# Side-chain chemistry of a minibinder against DNA primase

The site addressed on this DNA primase from Pseudomonadota posed a problem of mixed chemistry. Several arginines shared the surface with an exposed phenylalanine, prolines and small polar residues, so a binder had to accommodate charge, cover nonpolar patches and satisfy hydrogen-bonding groups within one area.

Target sequence: MSSPASEVARRLGENAEAVCRRYLSNGRREGHYWMVGDISNSRGRSLYVRLASSANGGAPGKWTDAASGDHGDLLDVIAASCGHTAFRETLEEARRFLSLPPPPEAPRNPAPAKAPTGSPESARRLLAATKPLKASLGEAYLVGRSITDILPDCPLRFHPHCFYRASSDDAPGGRPAWPAMIAAVTDLAGTVTGVHRTWLDPETNDKAPIAYPRRAMGHLLGNGVRFGASGRVMAAGEGIETILSLRQVMPTLPMISGLSGAHLAAIAFPDMLKRLYVARDDDPAGDAALATLSERASQCGIDVLPLEPRHGDFNGDLRAVGRAAMAASLRSQLLPADRLKFL

Starting design, a helical minibinder of 92 residues: MYTFKELSKELFKLAKKKGEKEASIIIENMLDQRFEENPEAIKEIDKEFKKFDKLGDKLTVKHYLKFLKKLYKKYGETVNDAVKYVIYLLKQ

None of these binders was made or assayed, and all structures and binding effects were computed. Each mutant was compared with the template, meaning the best design up to that point. Residues belong to the binder unless assigned to the target.

## 1. Asn29Gln/Ile45Val

Asn29, in helix 2, hydrogen-bonded to the backbone of target Arg125 and rested on target Leu126, while Ile45 in helix 3 only grazed that arginine. The mutant was predicted to diminish binding. Val45 remained marginal, and Gln29 bonded to target His159 instead, suggesting that the longer amide overshot a useful backbone contact.

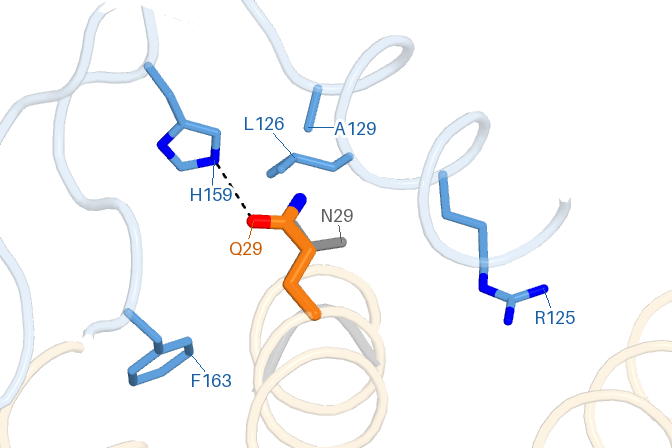
Asn29Gln near target Arg125, Leu126 and His159, with the old binder overlaid on the new pose (old side chain gray, new orange, target residues blue). Throughout, dashed lines are the polar contacts of just the one model drawn; a bond that most other predictions lack is treated as absent in the text.

## 2. Tyr88Trp/Leu89Met

In helix 5, Tyr88 lay against target Pro176 and Leu89 against target His161. Predicted binding was essentially unchanged. Both contacts persisted, and the larger indole also reached target Ala177, to no evident advantage.

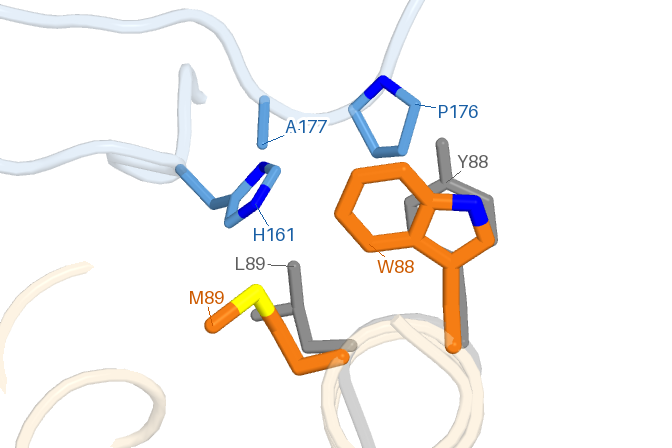
Tyr88Trp/Leu89Met beside target His161, Pro176 and Ala177.

## 3. Met30Leu/Tyr72Arg

Met30 in helix 2 touched target Phe163, whereas Tyr72 in helix 4 made no lasting contact with the target. Together the mutations were predicted to boost binding, and this mutant became the template. Leu30 stayed on the ring, Arg72 remained outside the interface, and the terminal Gln92 gained contact with target His161. The less flexible leucine may have covered the ring at a lower entropic cost, although an indirect effect of Arg72 could not be excluded.

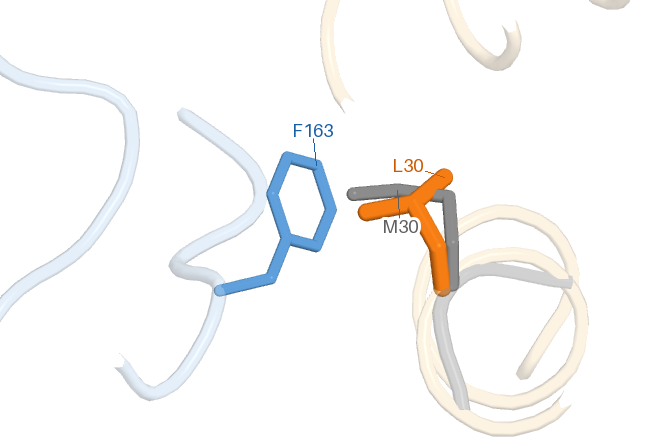
Met30Leu against target Phe163.

## 4. Asp46Asn/Tyr85Asn

Asp46 in helix 3 hydrogen-bonded to target Ser119 and formed a salt bridge with target Arg125, but lay against the like-charged target Glu121. Tyr85 in helix 5 touched target Phe163 and Pro176. A boost in binding was predicted, and both mutations were carried into the template. Asn46 hydrogen-bonded to both the serine and the arginine, while Asn85 kept only the phenylalanine contact. The neutral amide plausibly relieved repulsion from the glutamate, but its share of the gain was not isolated.

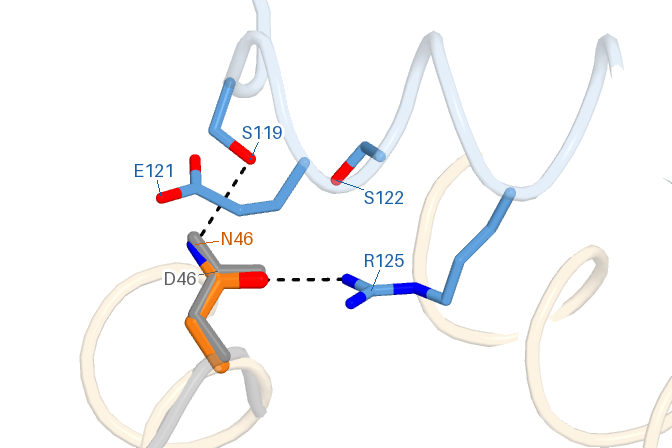
Asp46Asn among target Ser119, Glu121, Ser122 and Arg125.

## 5. Glu37Trp/Tyr88Lys

Glu37, in the loop after helix 2, formed a salt bridge with target Arg165, and Tyr88 covered target Pro176. This pair was predicted to diminish binding. Trp37 leaned on the arginine without balancing its charge, Lys88 scarcely reached the proline, and Gln92 left target His161. Either the lost charge pair or the poorer cover of the proline could have been responsible.

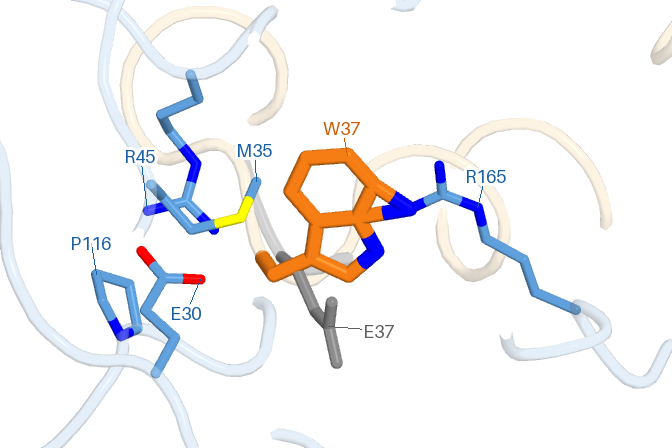
Glu37Trp near target Pro116 and Arg165, with the old binder overlaid on the new pose.

## 6. Gln33Arg/Tyr88Phe

Gln33 in helix 2 fitted against target Phe163 and Met217 and hydrogen-bonded to target Arg197; Tyr88 met target Pro176. The model predicted sharply diminished binding. Phe88 preserved the proline contact, but Arg33 lost the hydrogen bond and the methionine contact and brought positive charge close to target Arg197 and Arg215. Repulsion there was the likeliest cause.

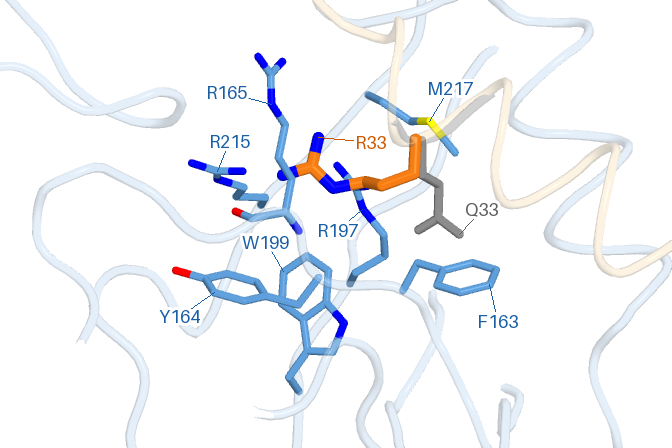
Gln33Arg with target Phe163, Arg165, Arg197, Arg215 and Met217.

## 7. Asp32Gln/Tyr88Glu

From helix 2, Asp32 hydrogen-bonded to target Ser122 and formed a salt bridge with target Arg125, while Tyr88 rested on target Pro176. Binding was predicted to diminish greatly. Gln32 touched both former partners but made neither polar interaction, and Glu88 stayed on the proline. A new salt bridge from Glu28 to the arginine apparently could not compensate, though the loss of the ring at 88 may also have mattered.

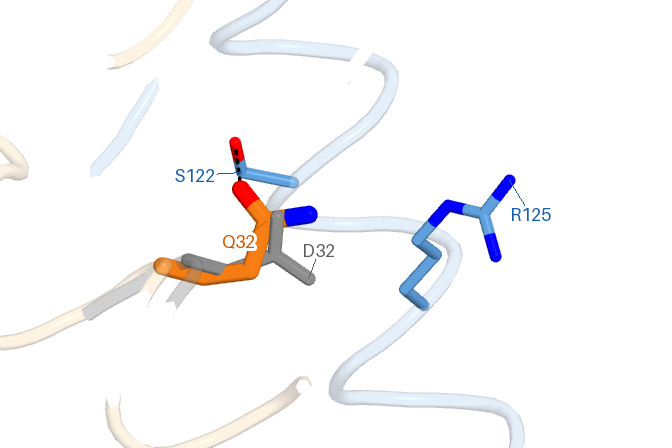
Asp32Gln facing target Ser122 and Arg125.

## 8. Phe49Asp/Tyr88Val

Phe49 in helix 3 lay along target Arg125, and Tyr88 along target Pro176. Replacing both rings was predicted to diminish binding. Asp49 gained a salt bridge with the arginine, but Val88 hardly met the proline. The added charge pair may not have repaid the cost of desolvation and the lost aromatic surface.

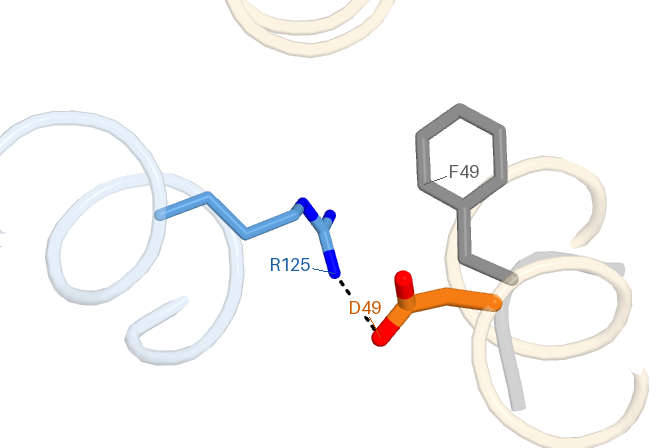
Phe49Asp beside target Arg125.

## 9. Asp32Ser/Gln33Ile

Asp32 bonded to target Ser122 and Arg125, and Gln33 bonded to target Arg197 while touching target Phe163 and Met217. Predicted binding was severely diminished. Ser32 merely touched the serine and Ile33 only the phenylalanine, and nearby contacts made by Glu36, Ile42 and Asn46 also lapsed. Removing polar links to both arginines probably loosened the middle of the interface.

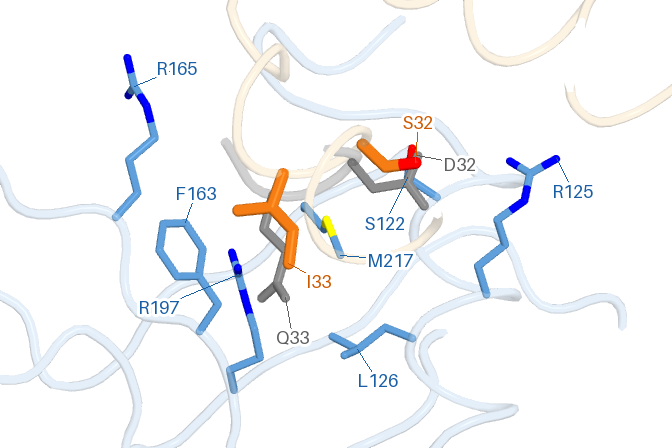
Asp32Ser/Gln33Ile opposite target Ser122, Arg125, Phe163, Arg197 and Met217.

## 10. Glu28Met/Glu37Gln

Glu28 in helix 2 leaned on target Arg125 without a salt bridge, whereas Glu37 formed one with target Arg165. Removing both charges had little predicted effect on binding. Met28 retained its contact, and Gln37 hydrogen-bonded to target Arg165, suggesting that a neutral polar group could serve in place of the carboxylate.

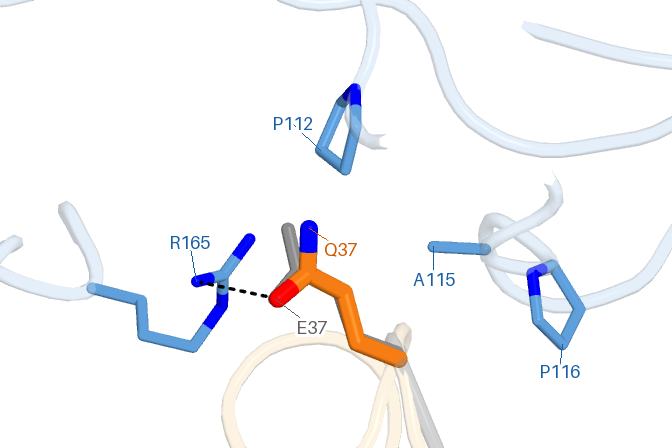
Glu37Gln near target Pro116 and Arg165.

## 11. Arg34Tyr/Asn46Asp

Arg34 in helix 2 touched target Phe163 close to the like-charged target Arg165, and Asn46 bonded to target Ser119 and Arg125. The mutant was predicted to bind about as well as the template. Tyr34 touched both of its target neighbors and bonded to the arginine through its backbone, but Glu37 lost its salt bridge. Asp46 regained its own salt bridge, along with the repulsion from target Glu121. Either these effects cancelled or the preference for asparagine at 46 was weak.

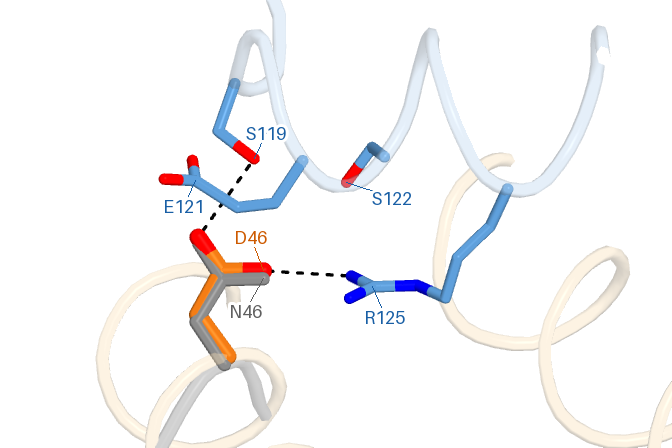
Asn46Asp among target Ser119, Glu121, Ser122 and Arg125.

## 12. Gln33Glu/Glu37Trp

Gln33 bonded to target Arg197 beside target Met217, and Glu37 paired with target Arg165. The prediction was for diminished binding. Despite its complementary charge, Glu33 left those partners and bonded to the backbone of target Arg165, while Trp37 moved onto target Thr117. Geometry at 33 seemed to matter as well as charge, although the tryptophan may have accounted for some or all of the loss.

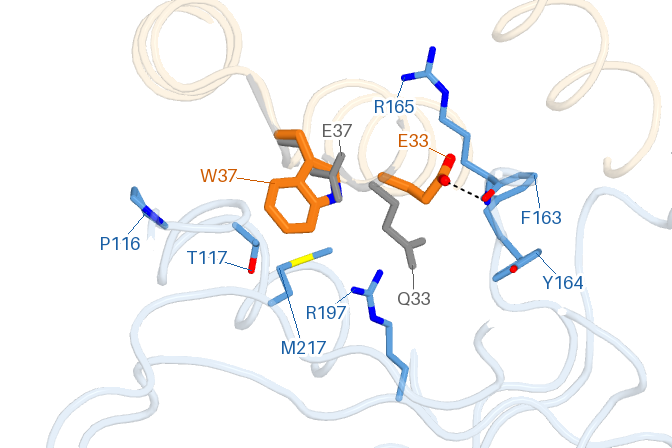
Gln33Glu/Glu37Trp with target Thr117, Phe163, Arg165 and Arg197.

## 13. Glu28Asp/Gln92Val

Glu28 touched target Arg125, and Gln92 touched target His161. Predicted binding stayed about level. Both smaller side chains kept these contacts, as might be expected of undemanding positions at the rim.

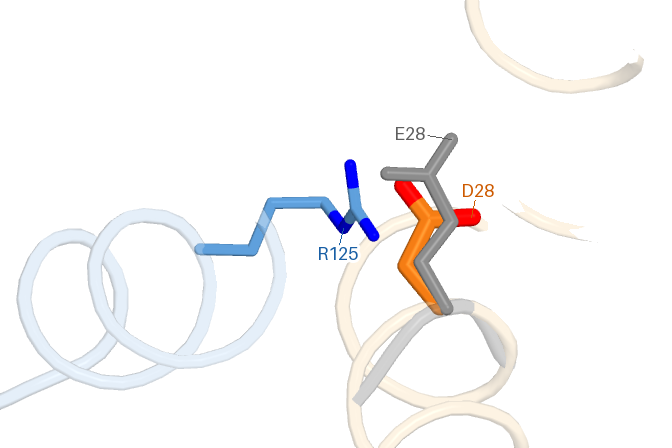
Glu28Asp beside target Arg125.

## 14. Asn29Tyr/Phe49Met

Asn29 bonded to the backbone of target Arg125, and Phe49 lay on its side chain. These mutations were predicted to diminish binding. Met49 maintained contact, while Tyr29 spread over target Leu126, Ala129 and His159 and bonded to the histidine. As with Gln29, the histidine bond displaced the backbone bond, perhaps a poor exchange, though losing the ring at 49 could also have contributed.

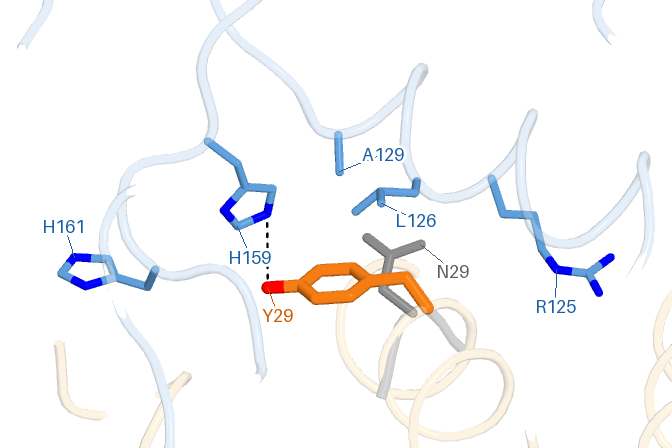
Asn29Tyr with target Arg125, Leu126, Ala129 and His159.

## 15. Leu30Ile/Gln33Phe

Leu30 and Gln33 both touched target Phe163, with the glutamine also reaching target Arg197 and Met217. The combination was predicted to diminish binding substantially. Ile30 stayed on the ring, but Phe33 turned toward target Tyr164 and Arg165, bonding to the latter only through its backbone. Aromatic packing was apparently no substitute for the amide's bond to target Arg197.

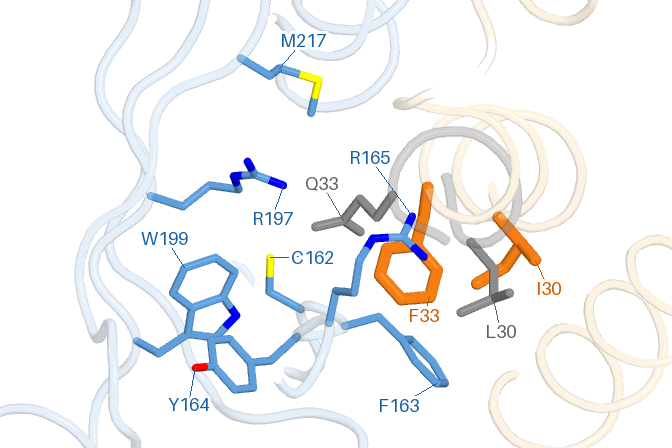
Leu30Ile/Gln33Phe around target Phe163, Tyr164, Arg165 and Arg197.

## 16. Ile42Gln/Gln92Leu

Ile42 in helix 3 rested on target Gly118, and Gln92 on target His161. No appreciable change in binding was predicted. Both contacts survived, and Gln42 added a hydrogen bond to the backbone of target Ser119, which may simply have replaced one to water.

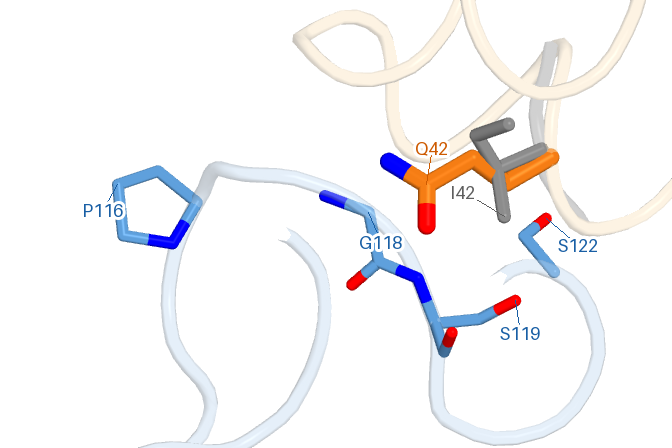
Ile42Gln near target Gly118 and Ser119.

## The final design and the requirements of the site

The best design was mutant 4, carrying Met30Leu/Asp46Asn/Tyr72Arg/Tyr85Asn. It was predicted to bind far better than the starting design, with a confidently modelled interface.

Final sequence: MYTFKELSKELFKLAKKKGEKEASIIIENLLDQRFEENPEAIKEINKEFKKFDKLGDKLTVKHYLKFLKKLRKKYGETVNDAVKNVIYLLKQ

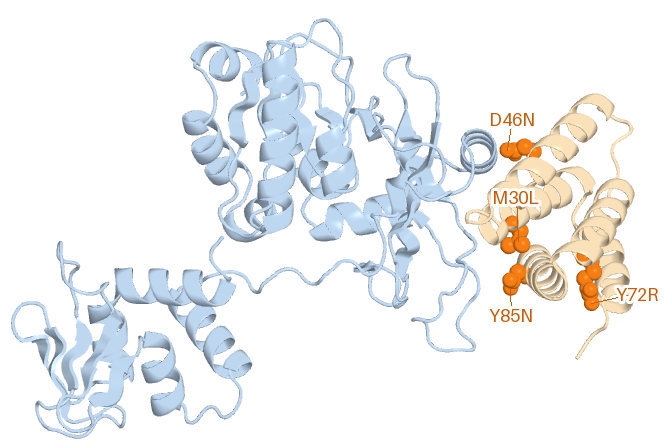
The final complex, with the target in pale blue, the binder in pale orange and the side chains that differ from the start as orange spheres.

Because mutations came in pairs, the preferences at individual positions remained inferences. The predictions chiefly favored a well-fitted polar core on helix 2: Asp32 joining target Ser122 and Arg125, Gln33 reaching target Arg197 between Phe163 and Met217, and the short Asn29 bonding to the backbone of target Arg125. Every mutant that altered one of these fared worse, and each large loss involved position 32 or 33. Glu36, never varied, also paired with target Arg197.

Around this core, the predictions favored leucine at 30 on target Phe163, aromatic rings at 49 and 88 on target Arg125 and Pro176, and glutamate or glutamine at 37 for target Arg165. The asparagines at 46 and 85 were favored as a pair, although aspartate at 46 was tolerated alongside Tyr34. Positions 28, 34, 42, 89 and 92 accepted the substitutions tried. The changes to avoid were positive charge or hydrophobic side chains at 33, loss of the carboxylate at 32, longer side chains at 29 and tryptophan at 37.